# Side-chain replacements in a minibinder against a THAP4-like beta-barrel

The target was a protein from Verrucomicrobiota containing a THAP4-like heme-binding beta-barrel domain; the sequence shown may cover only one domain.

Target sequence: MKSLLSALLTASLLLTSQASAADLNQHPFFKHLIGEWEAEGELKNENNDPVTVKETWTGRVDAEDTFSIEGSRTINGDTQKFTWTYTRSAATDNFEAILTGGDGQPLRFESSFTEEPLALTLKAITGNGSANISVEDTFADEGKDKDTLTSKVTFTGDQGQTTLQGTITHKKKKAP

Starting binder sequence: SEDLAALSFPRRVARALSINVSLGADPDDDDVEDALVELLRTFTDEELSFLRRVAPFFLLPIPERVLRRR

Co-folded model of the target and the binder:
Amino acid sequence: MKSLLSALLTASLLLTSQASAADLNQHPFFKHLIGEWEAEGELKNENNDPVTVKETWTGRVDAEDTFSIEGSRTINGDTQKFTWTYTRSAATDNFEAILTGGDGQPLRFESSFTEEPLALTLKAITGNGSANISVEDTFADEGKDKDTLTSKVTFTGDQGQTTLQGTITHKKKKAP
Amino acid sequence: SEDLAALSFPRRVARALSINVSLGADPDDDDVEDALVELLRTFTDEELSFLRRVAPFFLLPIPERVLRRR
């Protein structure tokens, strides 16, 4: 009786320890996004017409399964606020990403996460199927300090042809 | 030369965004504006709603004059 009860308690403690390690503050990708960031970049169409992008944003863990980004984006001189909300599926390591702009109506993205290479990929979802708008987020630095993030933005057709693309470089601001 | 209505939704979105960037670079280019209007006439209201949200966040807003002509 006592040995069986001790085994059950030990197993319960081990399971509880594994569950708490899934905390987003310890997530291999999202842990590095916590804090304040600034970004700049450029997208071009197939005629090399450019769109200039600048951002400032803050990343934080909102809940056990939720990461959020709040910020401002300036595109060719026009500034708007935005929020990304990433919610983890209880059954997978994947996140649904929801982008909300100034009018409050959401844009939904499927995401996939990998550890090798360390990357987060977003693909847009529509009511008529997926649009070929994708963002690939990777860290440019290989050291312990993940202070530079690169977003590769691509708009493609069904045949894989690229019509717009660019790179946004994000740098983590140092704490005051 | 293309049948615009035969293009898939993702292809029409990508093309509309690209033409709109060119229109932003030269807002008085009537040929570019006309091409965008013709393309947007192939969009349903739901498809246009998606484009109108994506364009201003990632790129440039669709000009209201283009939307009125559609």
């Amino acid at each position: 009786m006592k040995s069986l009860l001790s085994a059950l308690l030990t197993a319960s403690l081990l399971l509880t320890s594994q569950a708490s390690a899934a905390d987003l503050n310890q997530h291999p990708f999202f842990k590095h996004l916590i804090g304040e960031w600034e970004a700049e970049g450029e997208l071009k169409n197939e005629n090399n017409d450019p769109v200039t992008v600048k951002e400032t944003w803050t990343g934080r863990v909102d809940a056990e399964d939720t990461f959020s980004i709040e910020g401002s984006r300036t595109i060719n001189g026009d500034t708007q606020k935005f929020t990304w909300t990433y919610t983890r599926s209880a059954a997978t390591d994947n996140f649904e990403a929801i982008l909300t702009g100034g009018d409050g109506q959401p844009l939904r993205f499927e995401s996939s996460f990998t550890e090798e290479p360390l990357a987060l990929t977003l693909k847009a979802i529509t009511g008529n199927g997926s649009a070929n708008i994708s963002v690939e987020d990777t860290f440019a630095d290989e050291g312990k300090d993940k202070d530079t993030l690169t977003s590769k933005v691509t708009f493609t057709g069904d045949q894989g042809q690229t019509t717009l693309q660019g790179t946004i470089t994000h740098k983590k601001k140092k704490a005051p | 030369s293309e049948d615009l209505a035969a293009l898939s939704f993702p292809r029409r979105v990508a093309r509309a965004l690209s033409i709109n960037v060119s229109l932003g670079a030269d807002p008085d280019d009537d040929d570019v504006e006309d091409a965008l209007v013709e393309l947007l006439r192939t969009f349903t209201d739901e498809e246009l709603s998606f484009l109108r949200r994506v364009a201003p966040f990632f790129l440039l807003p669709i000009p209201e004059r283009v939307l009125r002509r559609r």

The site lay mostly on the target's strands, where nonpolar residues such as Leu99, Leu107, Ile133 and Phe155 mixed with polar ones such as Asn45, Arg73 and Thr163. Loops supplied Ala131, Asp158 and Gln161, among others. The 70-residue binder met this surface with its first and third helices and adjoining loops. All structures and binding outcomes described here were computed, and none was measured.

## Glu46Thr

The binder's Glu46, in the third helix, made no consistent contact with the target. Its replacement by threonine was predicted to be damaging, and the complex could not be modeled with confidence. The contacts did not explain this, although threonine generally suits helices less well than glutamate.

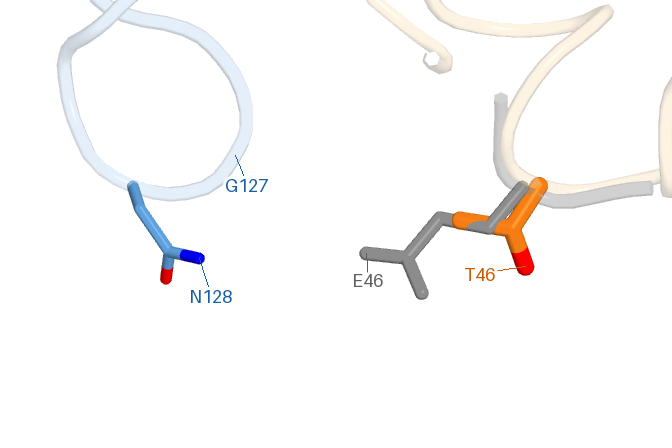
Glu46Thr near target Gly127 and Asn128, with the old side chain in gray, the new one in orange and target residues in blue. In every panel, a dashed line is a polar contact in that particular model; the discussion ignores those that don't recur across predictions.

## Arg11Lys

Lysine replaced Arg11, a first-helix residue that only grazed target Gly157 and Gln161. The change was predicted to be neutral and was not kept. Lysine brushed the same pair, with minor contact shifts in the third helix, suggesting that one long, positive side chain served much like another.

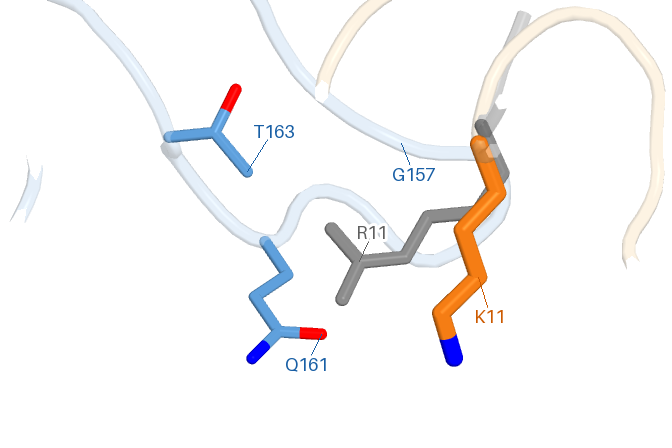
Arg11Lys beside target Gly157, Gln161 and Thr163.

## Arg53Leu

Arg53 in the third helix lay against target Gln105 and Leu107. With leucine there, the design was less likely to bind, by the model. No reliable complex emerged. Leucine may have lacked the reach and polar tip suited to this partly polar patch.

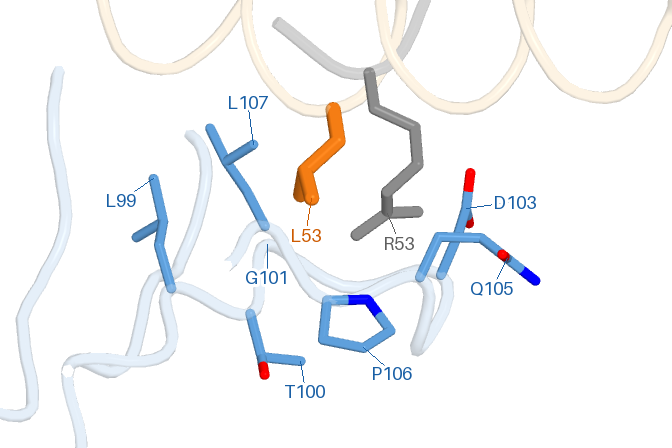
Arg53Leu with target residues including Gln105, Pro106 and Leu107.

## Phe58Met

Methionine took the place of Phe58, whose ring projected from the third helix onto target Leu99, Phe109 and Phe155. This was predicted to be severely damaging, and the binder's placement became uncertain. Although nonpolar, a flexible methionine probably could not fill the space as a broad, rigid ring did.

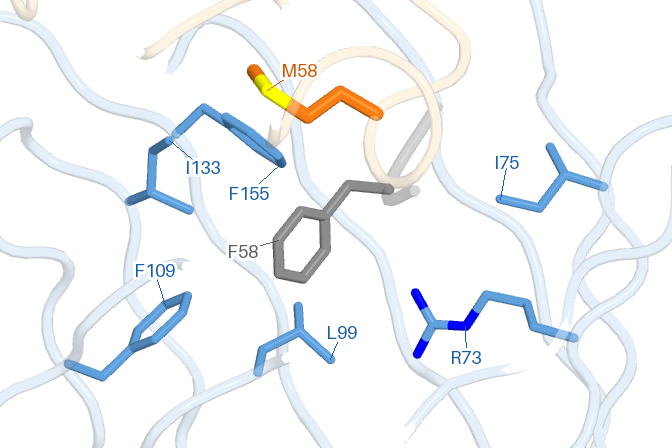
Phe58Met overlaid on the earlier complex, among target residues including Leu99, Phe109 and Phe155.

## Pro10Ile

Near the start of the first helix, Pro10 touched target Ala131 and Asn132. Isoleucine lowered the predicted likelihood of binding and gave no dependable complex. Proline often favors the first turn of a helix, so its shape may have mattered more than its nonpolar character.

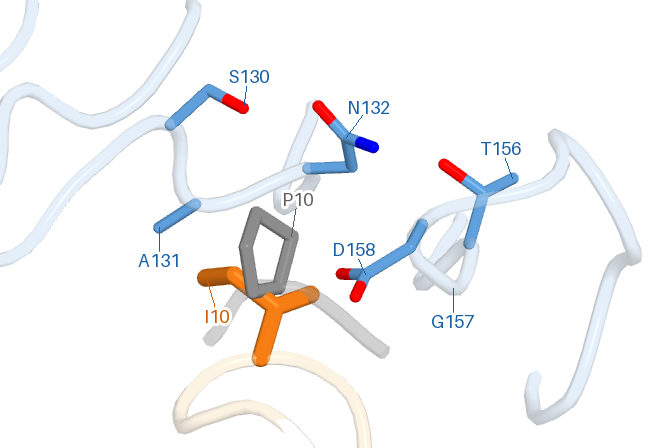
Pro10Ile near target Ala131, Asn132 and Asp158.

## Phe57Ile

The third-helix residue Phe57 rested on target Arg73, Phe82 and Leu99 and made a backbone hydrogen bond to Arg73. Isoleucine was predicted to be tolerated, with no clear gain, so the starting sequence remained the best design so far. Ile57 preserved the hydrogen bond and the Leu99 contact, suggesting that a ring was dispensable here.

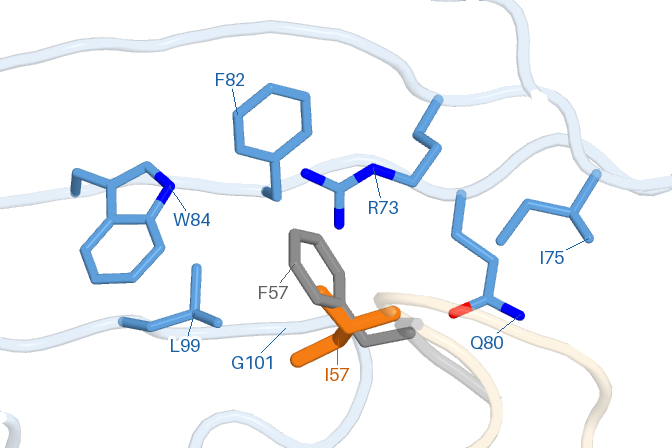
Phe57Ile with target residues including Arg73, Phe82 and Leu99.

## Arg11Thr

Threonine was next placed at binder position 11, where arginine had lightly touched target Gly157 and Gln161. The replacement was predicted to be strongly advantageous, giving the best design so far.

Thr11 formed a hydrogen bond to the backbone of target Asp158, and binder Ala14 gained a backbone hydrogen bond to target Thr163. A short side chain bearing a hydroxyl probably let the helix settle against this loop in a way that neither arginine nor lysine allowed.

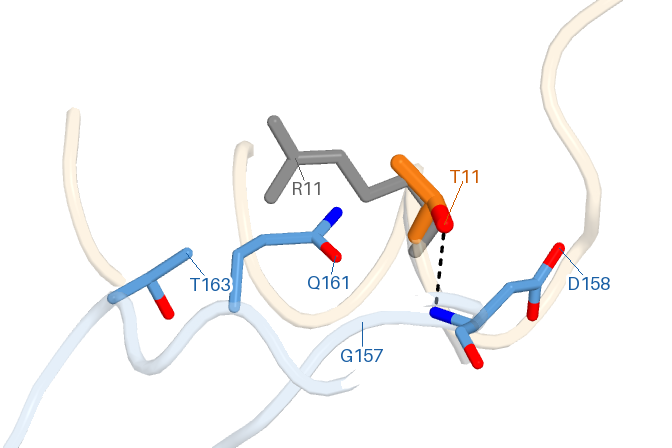
Arg11Thr beside target Gly157, Asp158, Gln161 and Thr163.

## Leu59Val

In the loop after the third helix, Leu59 reached target Leu43, Val51, Phe155 and Leu164. Shortening it to valine made the Thr11 design more likely to bind, by the model, and the replacement was carried forward.

Val59 retained only Leu164, but binder Phe58 gained target Ile133 and Val153 while leaving Leu99. The smaller residue may have allowed its aromatic neighbor to sit better, outweighing its own lost contacts.

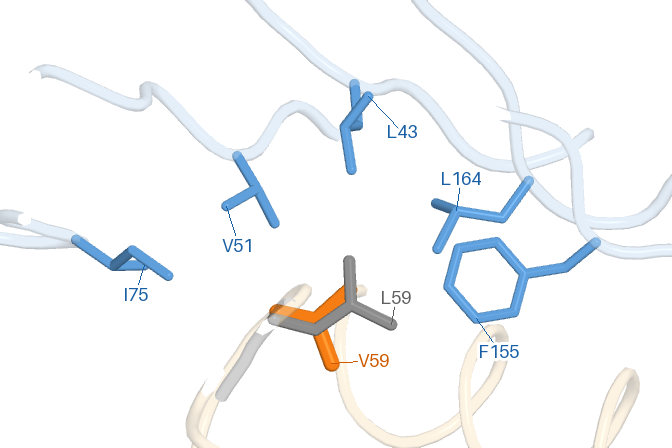
Leu59Val among target Leu43, Val51, Ile75, Phe155 and Leu164.

## Phe9Ala/Val59Tyr

This design put alanine at Phe9, which skimmed target Thr126 and Asn128 from the first helix, and tyrosine at Val59, which touched target Leu164. Together they were predicted to be highly damaging.

Ala9 grazed target Ser130, and Tyr59 met Phe155 and Leu164. Binder Phe58 returned to target Leu99 and lost Val153, while binder Ser18 lost a hydrogen bond to target Glu46. Bulk at position 59 may have displaced Phe58, but the two replacements were not tested separately.

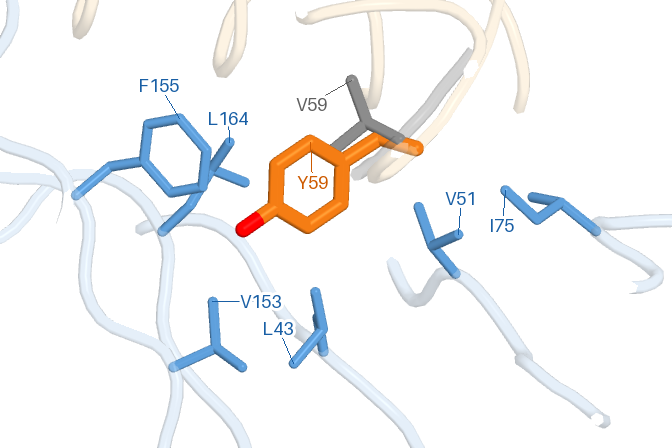
Val59Tyr with target residues including Val153, Phe155 and Leu164.

## Pro56Asn

Pro56 in the third helix made a backbone hydrogen bond to target Gln80. Asparagine here was predicted to be advantageous and joined the best design so far. The bond persisted, and binder Phe58 regained target Leu99. Removing proline's constraint perhaps eased the fit of the helix, though the contacts offered only a partial explanation.

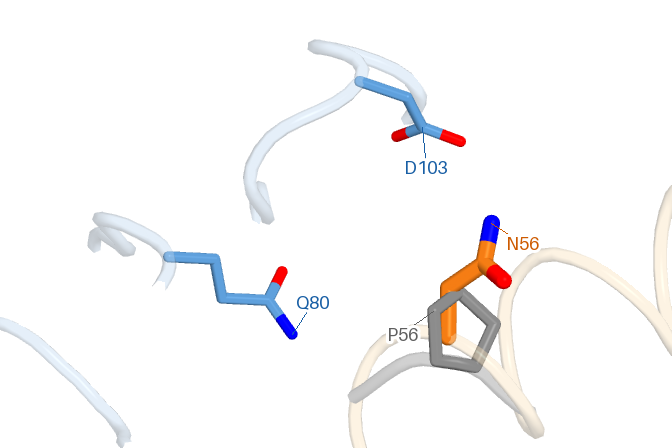
Pro56Asn near target Gln80 and Asp103.

## Arg15Leu/Leu60Thr

Leucine replaced Arg15, which brushed target Thr163 from the first helix, and threonine replaced the loop residue Leu60, which lay on target Asn76. Predicted binding was essentially unchanged, and neither replacement was retained.

Leu15 still only brushed Thr163, while Thr60 grazed target Ile75 and Asn76. Binder Asn56 gained a hydrogen bond to target Asp103, and Val59 shifted from target Leu164 to Val51. Both replaced positions appeared peripheral, although opposing effects could have canceled.

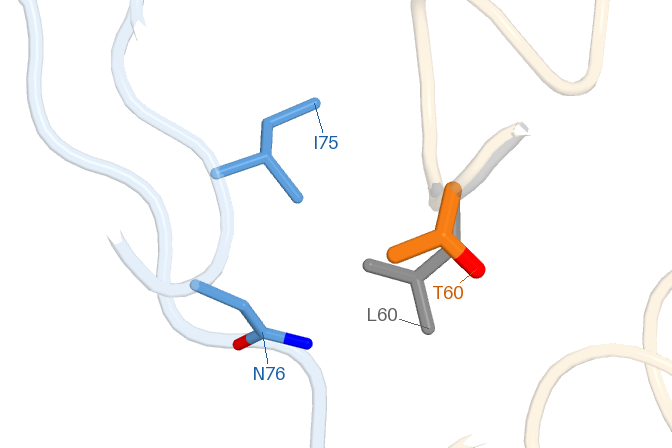
Leu60Thr beside target Ile75 and Asn76.

## Ser8Lys/Leu17Val

Ser8, just before the first helix, touched and hydrogen-bonded to target Asp158; Leu17, within that helix, contacted target Phe155. With lysine and valine in their respective places, the design was more likely to bind, by the model, and both were carried forward.

Each kept its partner, though Lys8 lacked the hydrogen bond. Binder Thr11 and Ser18 gained hydrogen bonds to target Gln161 and Asn45, respectively, and Val13 met target Ala131, while contacts with target Leu99 and Leu164 were lost. Lysine may have complemented the aspartate's charge, or valine may have reseated the helix; neither could be credited alone.

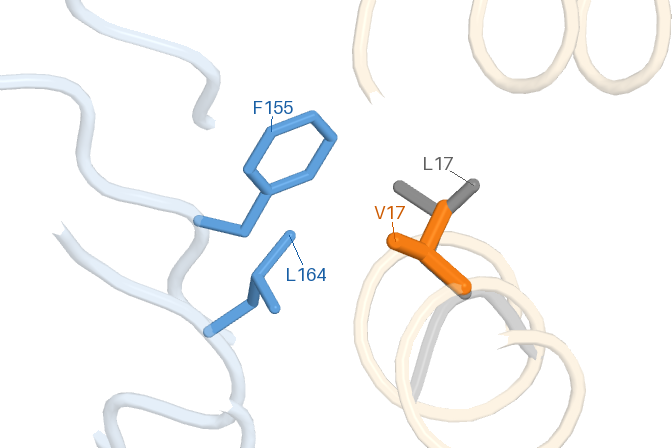
Leu17Val near target Phe155 and Leu164.

## Val13Glu

Glutamate was introduced at Val13, the first-helix residue now resting on target Ala131. The design became far less likely to bind, by the model, and could not be positioned reliably. A longer, charged side chain was probably costly to bury against a small nonpolar partner.

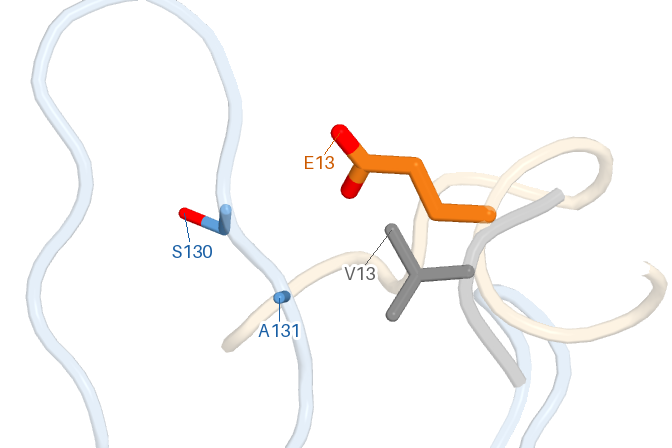
Val13Glu overlaid on the earlier complex, beside target Ser130 and Ala131.

## Ser22Asp/Phe57Asp

Aspartate replaced both Ser22, which hydrogen-bonded to target Asn45 and Asp49 from the first helix, and Phe57, which lay against target Arg73, Phe82 and Leu99. The predicted damage was severe, and no trustworthy complex resulted. Asp22 might have repelled target Asp49, while Asp57 lacked the nonpolar surface shared by phenylalanine and isoleucine. Either or both could have been responsible.

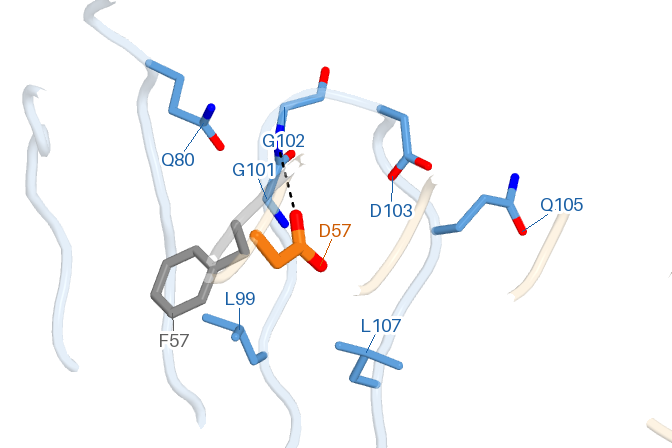
Phe57Asp with target residues including Gln80, Leu99 and Asp103.

## Ala14Gln

Ala14 in the first helix sat against target Thr156 and Thr163, making a backbone hydrogen bond to the latter. Glutamine at this position was predicted to be very damaging.

Gln14 touched both threonines and target Phe155, and hydrogen-bonded to Thr163 and the Gly157 backbone. However, binder Val13 and Ser18 lost their respective contacts with target Ala131 and Thr163, and Phe58 lost its backbone hydrogen bond to target Arg73. The larger residue probably gained local contacts by wedging the surrounding interface apart.

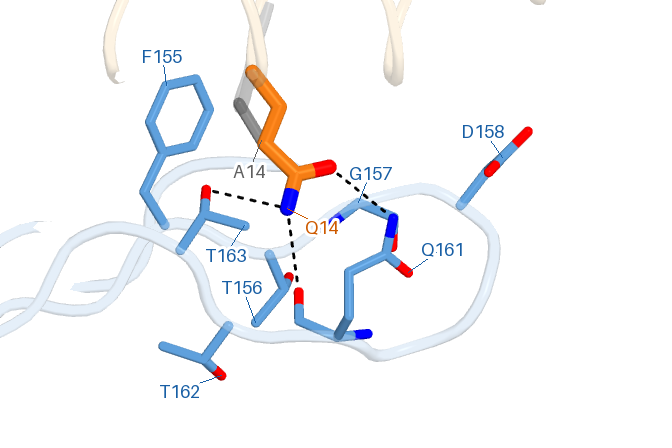
Ala14Gln among target residues including Phe155, Thr156, Gly157 and Thr163.

## Ser22Tyr

The binder's Ser22, hydrogen-bonded to target Asn45 and Asp49, was changed to tyrosine. By the model, binding became much less likely. Tyr22 found no stable partner, and hydrogen bonds from binder Ser18 to target Asn45 and from Phe58 to target Arg73 disappeared. The ring presumably held its hydroxyl too far out to stand in for serine.

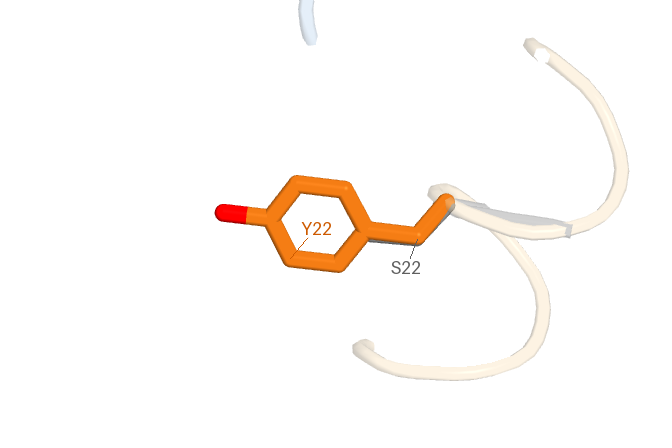
Ser22Tyr, with the earlier binder overlaid on the new complex and no target residue near enough to draw.

## What the target favored

The best design overall carried Ser8Lys/Arg11Thr/Leu17Val/Pro56Asn/Leu59Val. Its interface was modeled with confidence, and it was predicted to be far more likely to bind than the starting design.

Final binder sequence: SEDLAALKFPTRVARAVSINVSLGADPDDDDVEDALVELLRTFTDEELSFLRRVANFFVLPIPERVLRRR

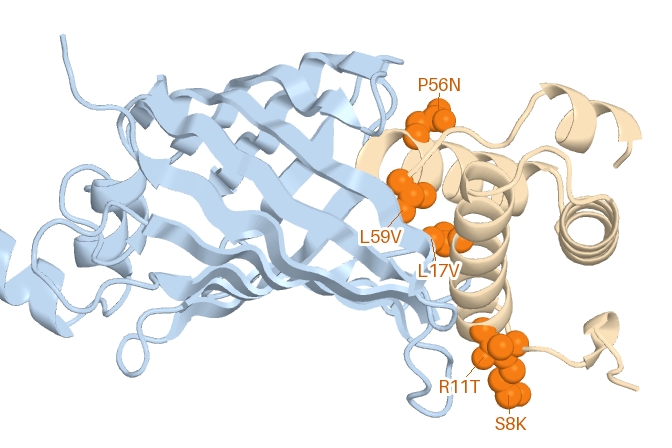
The final complex, with the target in pale blue, the binder in pale orange and side chains differing from the start as orange spheres.

Along the binder's first helix, the predictions favored compact side chains: threonine at 11 to hydrogen-bond with target Asp158 and Gln161, alanine at 14 against Thr163, and serine at 22 beside Asn45 and Asp49. Binder Ser18 added hydrogen bonds, and Pro10 and Val13 were preferred to the alternatives tried. Lys8 and Val17 were supported only as a pair.

The third helix supplied most of the nonpolar contact. Binder Phe50 and Val54, never varied, covered target Leu107 and Ile133. The predictions favored arginine at binder position 53, asparagine over proline at 56, a nonpolar residue at 57, and an aromatic ring at 58 against target Phe109 and Phe155, followed by a small valine at 59. They argued against bulk at 14 or 22, negative charge at 13, long basic residues at 11, and loss of the ring at 58.